Designing a minibinder against Mth938-like domain-containing protein

The target is Mth938-like domain-containing protein, represented by this sequence: MVRIDSTTFGEIKIDGKVYYSDVIVWWDGRVEYREKSHVFAVDEYAKIAKEKPDCIVVGTGQAGVVRLEPQVLDLAREQGIEIFTEKSPKAIEIFNAFVKEGKRAVAVIHVTC

The starting binder has this sequence: SRYTRREFRRARRELFNDVAKAIEYMFDELRLSWETISRIVSEFDRLAYELRRSEDFERKEELLDEVRELYNRVVDRYINQ

Predicted structure:
């Protein structure tokens, strides 16, 4: 069972390994690097949605700067995918709880501001 | 060297926590535009990147001082007006 252990500015620890970039973390334990961006855009959403997760948890950074393109919210509603947005320290807690419940959760985490 | 490595990691963590809180305050409470906030954040991100990739500890200490100086300027310009 994948677990996001902690996040501090510029760092995120997942299953004991430290990453120094923004990441996508999947319910099955896959970790992918993502390009640093203050926007969660439709093209990135679409790639995740192809795998039909139950939910996407967006970590908006330590200061909460990340925004979602409005079209992402519309598409998620149409496709029955719940989206949660929180500052990254809280987002990882929510992701871990969903995985523990057996949900197909995906965390999209911005690790800086 | 001004710091042990443990003292440096603590100072870095505390400073970047202060940076994040200041950005959060400017964004959420002072309602600065997303464009302004993104520009400010990009300056801190560049320094954070240089800090991570630097292998020389004295250079890391200099970079942390640059972050502190930038933090002080941002606070003076946007918060302490």
């Amino acid at each position: 069972m994948v677990r996001i252990d902690s996040t501090t500015f510029g760092e995120i620890k997942i299953d004991g390994k430290v990453y120094y970039s923004d990441v996508i973390v999947w319910w099955d334990g896959r970790v992918e690097y993502r390009e640093k961006s203050h926007v969660f855009a439709v093209d990135e959403y679409a790639k995740i949605a192809k795998e039909k997760p139950d939910c996407i948890v967006v970590g908006t950074g330590q200061a909460g700067v990340v925004r979602l393109e409005p079209q992402v919210l519309d598409l998620a509603r149409e496709q029955g995918i719940e989206i949660f947005t929180e500052k990254s320290p809280k987002a990882i807690e929510i992701f871990n709880a969903f995985v523990k419940e057996g949900k197909r959760a995906v965390a999209v985490i911005h690790v800086t501001c | 060297s001004r710091y042990t490595r443990r003292e440096f990691r603590r100072a870095r963590r505390e400073l970047f926590n202060d940076v994040a809180k200041a950005i959060e305050y400017m964004f959420d409470e002072l309602r600065l535009s997303w464009e302004t906030i993104s520009r400010i954040v990009s300056e801190f991100d560049r320094l954070a990147y240089e800090l991570r990739r630097s292998e020389d500890f004295e250079r890391k200490e200099e970079l942390l001082d640059e972050v502190r100086e930038l933090y002080n300027r941002v606070v003076d310009r946007y918060i302490n007006q």

All structures and binding outcomes here are computed predictions that only experiments could confirm.

The binder's Ile37, on helix 2, rests against the target's Val65. Would changing isoleucine 37 to tryptophan make predicted binding worse or better? Neither. Trp37 meets the same valine, so the larger ring seems to add little, although the binder gains contacts elsewhere. The starting design stays.

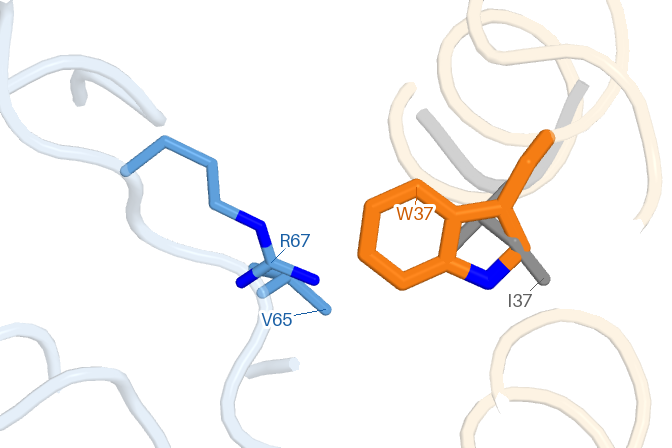
Isoleucine 37 to tryptophan, with the old side chain gray, the new one orange, and the target's Val65 and Arg67 blue. Here and below, any dashes link polar atoms that lie close in one sampled model; the text follows the consensus of the predictions, so the two can differ.

On helix 1, the binder's Glu24 touches the target's Ala63 and forms a salt bridge with its Lys87. What happens if we change glutamate 24 to leucine? Predicted binding weakens, and the binder cannot be placed reliably. This position may prefer a polar side chain, but there are no new contacts to judge by. Glu24 stays.

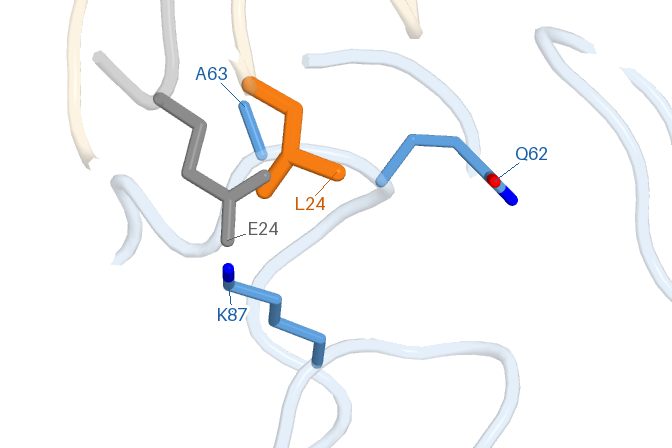
Glutamate 24 to leucine, near the target's Gln62, Ala63 and Lys87.

The binder's Phe27, on helix 1, only grazes the target's Ala63, Gly64 and Arg67. Is the phenylalanine 27 to methionine variant better, worse or the same? Better, in the prediction. Met27 settles against the target's Val65, while the binder's Glu24 leaves the target's Ala63. A flexible chain may fit here more easily than a rigid ring. This becomes the best design so far.

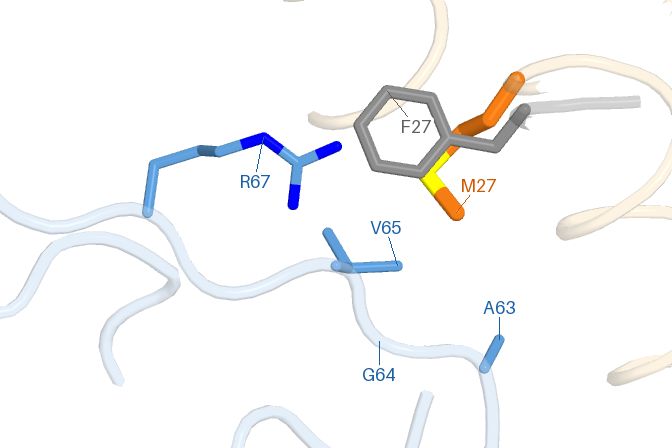
Phenylalanine 27 to methionine, beside the target's Ala63, Gly64, Val65 and Arg67.

With Met27 in place, the binder's Glu24 still pairs with the target's Lys87. If we change glutamate 24 to leucine now, would you expect a stronger or weaker binder? Much weaker, as modelled, and again without a dependable pose. A purely hydrophobic side chain seems a poor neighbour for that lysine. The substitution is dropped.

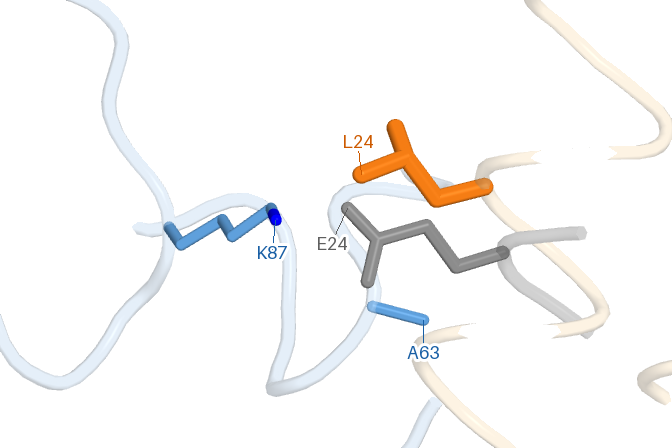
Glutamate 24 to leucine, with the target's Ala63 and Lys87.

The binder's Asp45, on helix 2, lies against the target's Lys36 and Thr112 and hydrogen bonds to its His38 and Thr112. Is the aspartate 45 to histidine variant a weaker or stronger partner? Weaker, the prediction suggests. His45 keeps the Thr112 contacts and bonds to the backbone of the target's Cys113, but loses Lys36 and His38. A compact carboxylate probably suits this polar cluster better, and Asp45 stays.

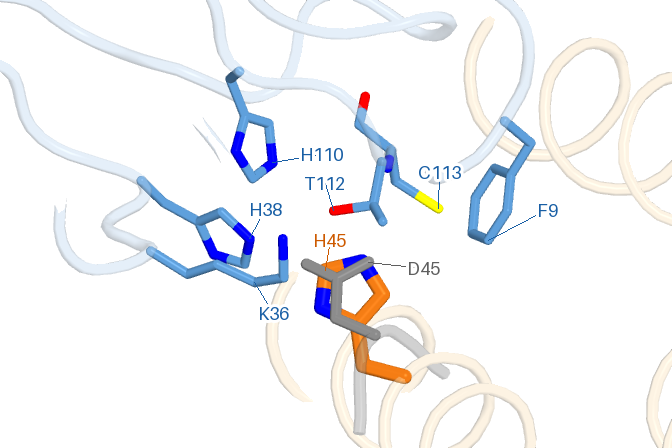
Aspartate 45 to histidine, among the target's Lys36, His38, Thr112 and Cys113.

The binder's Phe16, on helix 1, leans on the target's Phe9. Does changing phenylalanine 16 to tyrosine improve the fit? No, predicted binding is about the same. Tyr16 keeps that contact, and its hydroxyl apparently finds no partner on the target. Phe16 is retained.

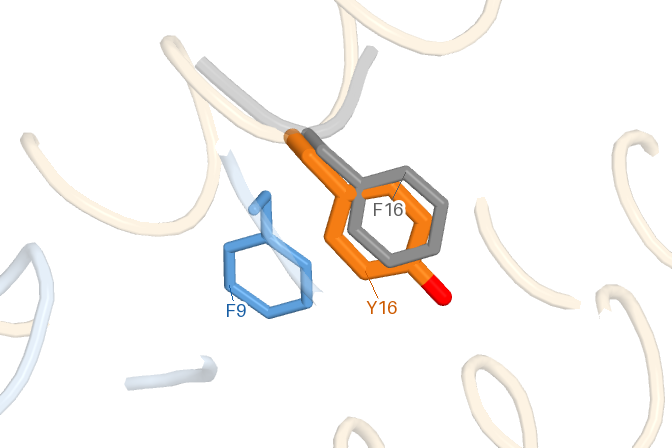
Phenylalanine 16 to tyrosine, next to the target's Phe9.

The binder's Glu24 pairs with the target's Lys87, and Asp45 bonds to the target's His38 and Thr112. Would changing glutamate 24 to lysine and aspartate 45 to asparagine make binding worse or better? Far worse, by prediction, with no trustworthy placement of the binder. Removing two negative charges near target lysines may be too costly, but this variant cannot apportion the blame. Neither substitution is kept.

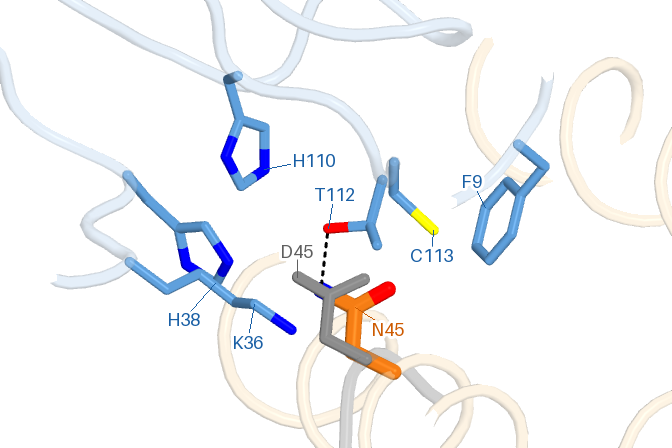
Aspartate 45 to asparagine, among the target's Lys36, His38 and Thr112.

The binder's Val19, on helix 1, brushes the target's Cys113, while Trp34, on helix 2, covers the target's His38, Val65 and Arg67. What happens with valine 19 to isoleucine plus tryptophan 34 to glutamate? Predicted binding hardly moves. Neither new residue holds a lasting contact, and the binder's Asp45 loses several, while its Ala20 and Ile23 reach the target's Ala63 and Cys113, respectively. The contacts do not readily explain why the losses cost so little. The pair is set aside.

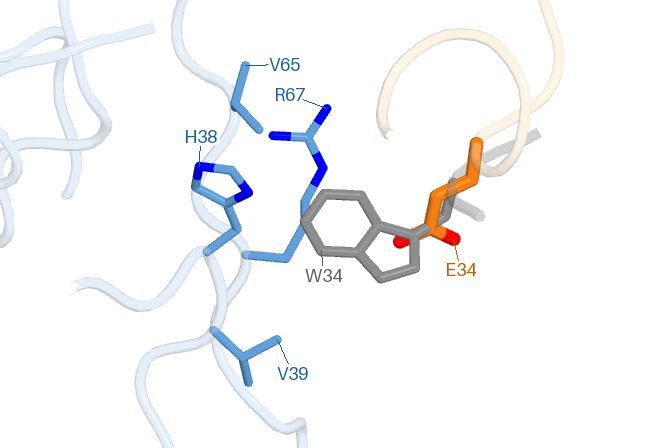
Tryptophan 34 to glutamate, by the target's His38, Val39, Val65 and Arg67.

The binder's Val41, on helix 2, sits against the target's His38 and Cys113. Is the valine 41 to alanine variant better than, worse than or the same as the best design so far? Far better, as computed. Ala41 touches the target's Val65 and Cys113, and nearby contacts rearrange, with the binder's Ala20 reaching the target's Phe9 and Trp34 trading the target's Val65 for Val39. A smaller side chain may let the helices seat more comfortably. Ala41 is carried forward with Met27.

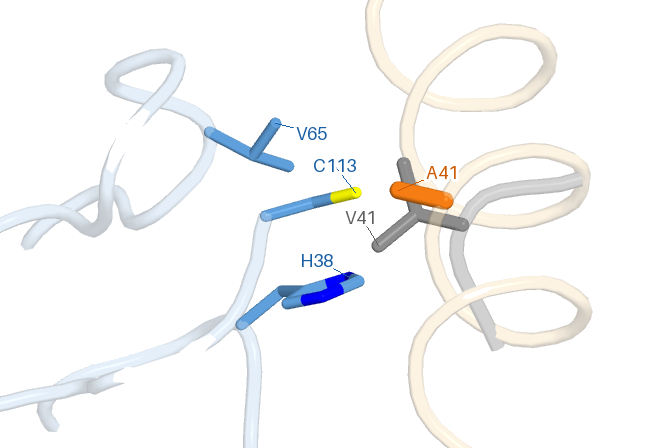
Valine 41 to alanine, facing the target's His38, Val65 and Cys113.

The binder's Asp45 now hydrogen bonds to the target's His38, His110, Thr112 and Cys113 backbone. One helical turn along, Ala48 touches the target's Phe9. If we change aspartate 45 to isoleucine and alanine 48 to lysine, would you expect a stronger or weaker binder? Much weaker, the prediction says, and no reliable pose emerges. Isoleucine's side chain cannot hydrogen bond, and lysine brings bulk and charge to a hydrophobic contact, so either could be responsible. Both are dropped.

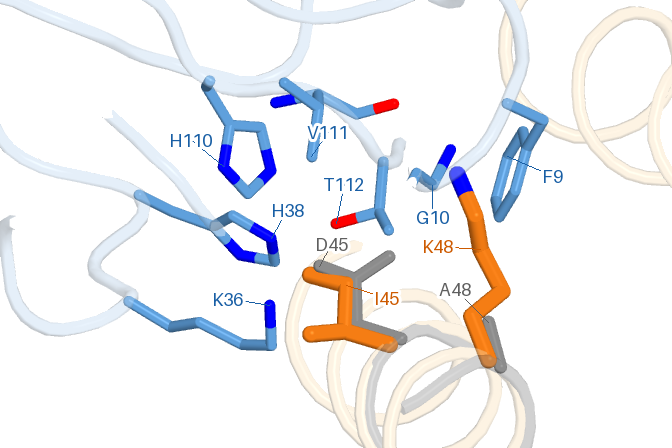
Aspartate 45 to isoleucine and alanine 48 to lysine, laid onto the earlier design's pose near the target's Phe9, His38, His110 and Thr112.

The binder's Glu24 lies along the target's Lys87 and forms a salt bridge with it. Is the glutamate 24 to lysine variant a weaker or stronger partner? Apparently neither, as modelled. Lys24 loses the salt bridge but still rests against Lys87, so charge pairing seems dispensable in this design. A long chain with a polar tip may be what matters, although leucine's poor results come from designs without Ala41. Glu24 stays.

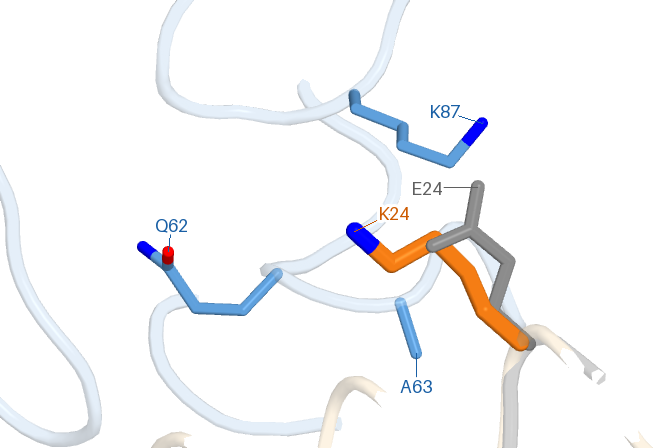
Glutamate 24 to lysine, near the target's Gln62, Ala63 and Lys87.

The binder's Arg52, on helix 2, forms a salt bridge with the target's Glu11, touches its Tyr20 and bonds to its Phe9 backbone. Does changing arginine 52 to isoleucine improve complementarity? No, computed binding is essentially unchanged. Ile52 lies against the target's Gly10 and Tyr20, and the binder's Arg12 takes over the bridge to Glu11, which may compensate. Arg52 is retained.

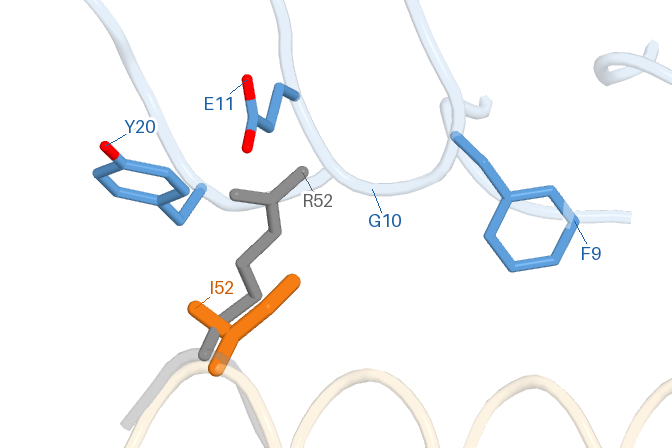
Arginine 52 to isoleucine, beside the target's Phe9, Gly10, Glu11 and Tyr20.

The binder's Ser38, on helix 2, hydrogen bonds to the target's His38. Would changing serine 38 to tryptophan make predicted binding worse or better? Worse. Trp38 presses against the histidine without that bond, and the binder's Trp34 loses its own contact with it. The big ring probably crowds a spot suited to a small polar group. Ser38 stays.

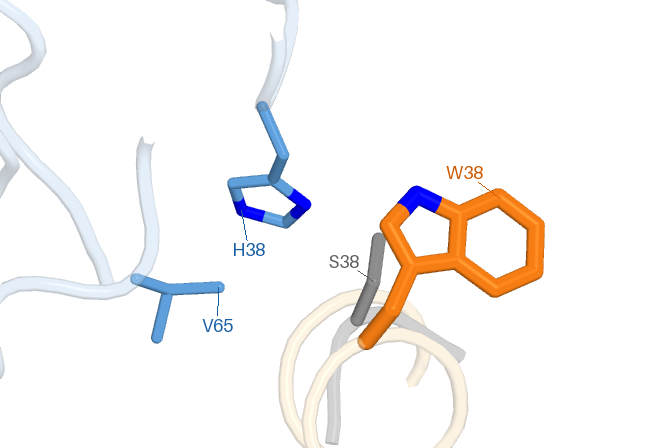
Serine 38 to tryptophan, with the target's His38 and Val65.

The binder's Ala20, on helix 1, and Ala48, on helix 2, both touch the target's Phe9, and Ala20 also meets the target's Gln62. What happens with alanine 20 to isoleucine plus alanine 48 to valine? Predicted binding improves. The old contacts remain, Ile20 adds the target's Ala63, and Val48 adds its Thr112. The binder's Val19 also reaches Phe9, while Ser42 and Asp45 engage the target's Lys36. Fuller hydrophobic packing around Phe9 is a plausible reason, though neither substitution can be credited alone. Both join the best design so far.

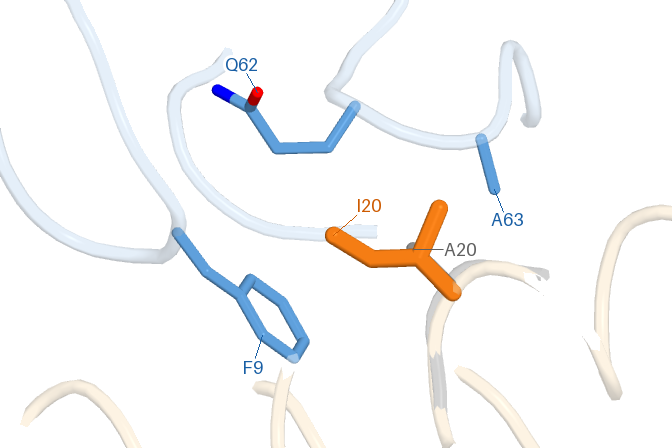
Alanine 20 to isoleucine, facing the target's Phe9, Gln62 and Ala63.

The binder's Phe16 touches the target's Phe9. Tyr49, on helix 2, hydrogen bonds to the target's Asp22 and Thr112 and nestles against its Lys36, Val111 and Thr112. Is a variant with phenylalanine 16 to tyrosine and tyrosine 49 to proline better, worse or the same? Worse, by prediction. Tyr16 keeps Phe9, but Pro49 touches only Thr112, and the binder's Ser42 and Asp45 lose their polar links to Lys36. Since Tyr16 alone is neutral in an earlier design, the likelier cause is proline, which removes the ring and can distort a helix. Neither is kept.

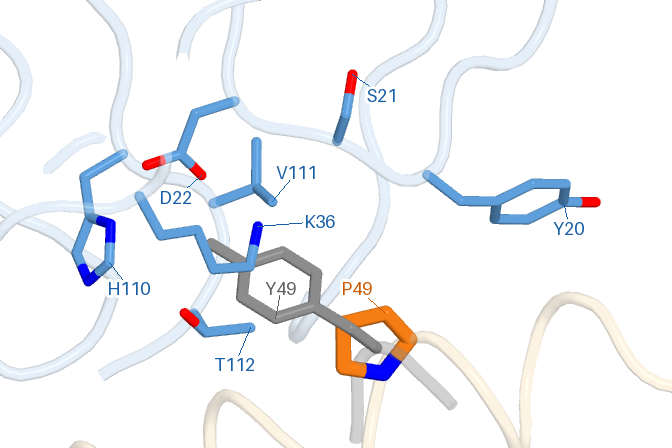
Tyrosine 49 to proline, among the target's Asp22, Lys36, Val111 and Thr112.

On helix 1, the binder's Ile20 contacts the target's Phe9, Gln62 and Ala63, and Ile23 shares that alanine. If we change isoleucine 20 to tyrosine and isoleucine 23 to arginine, would you expect a stronger or weaker binder? Much weaker, as computed. The new tyrosine loses Phe9, while Arg23 spreads across the target's Ala63, Val65 and Cys113. The binder's Ser42 and Asp45 again lose their polar links to the target's Lys36. Extra bulk, a charge on a largely nonpolar patch, or both may be at fault. The pair is dropped.

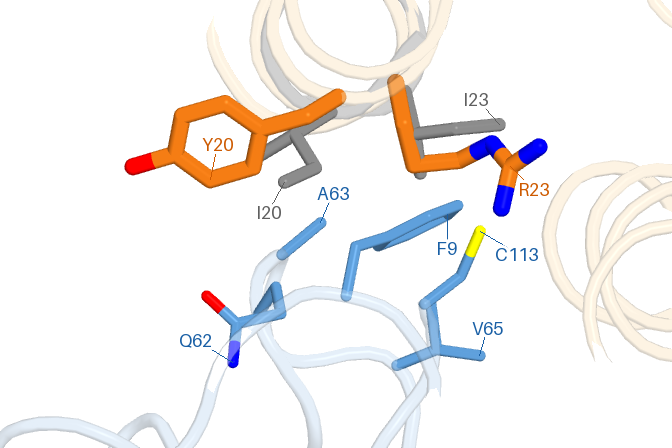
Isoleucine 20 to tyrosine and isoleucine 23 to arginine, by the target's Phe9, Gln62, Ala63, Val65 and Cys113.

The best design overall combines phenylalanine 27 to methionine, valine 41 to alanine, alanine 20 to isoleucine and alanine 48 to valine. It is predicted to bind far better than the starting design, with a confidently modelled interface.

Its sequence is: SRYTRREFRRARRELFNDVIKAIEYMMDELRLSWETISRIASEFDRLVYELRRSEDFERKEELLDEVRELYNRVVDRYINQ

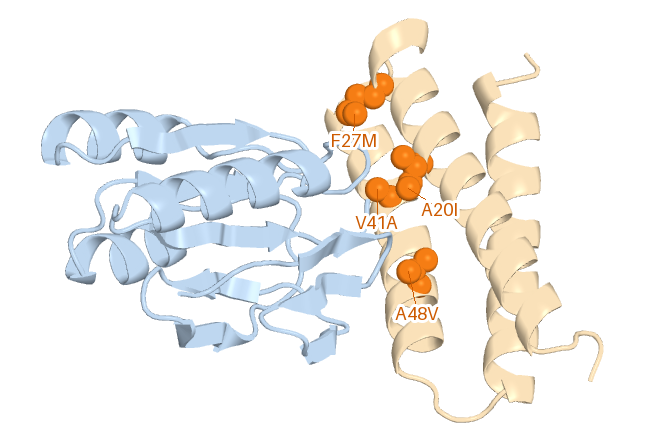
The whole final complex, with the target pale blue, the binder pale orange and the side chains that differ from the start as orange spheres.

Against this target, the predictions favor two helices bearing hydrophobic side chains of well-matched size. The binder's Phe16, Val19, Ile20 and Val48 gather around the target's Phe9, with Ile20 and Val48 favored as a pair. At binder position 41, facing the target's Val65 and Cys113, small alanine does much better than valine. Methionine is preferred to phenylalanine at position 27, though it is not among the final design's direct contacts.

The predictions also favor a polar network on helix 2, where Ser38, Ser42, Asp45 and Tyr49 together engage the target's Asp22, Lys36, His38 and Thr112. That suggests a small polar residue at binder position 38, aspartate at 45 and tyrosine at 49. Position 24 accepts glutamate or, with Ala41 present, lysine. Position 52 tolerates isoleucine, and position 34 tolerates glutamate, at least alongside Ile19.

The substitutions to avoid, by these predictions, are leucine at 24, tryptophan at 38, histidine at 45 and probably proline at 49, along with the pairings of Lys24 with Asn45, Ile45 with Lys48, and Tyr20 with Arg23 in the binder.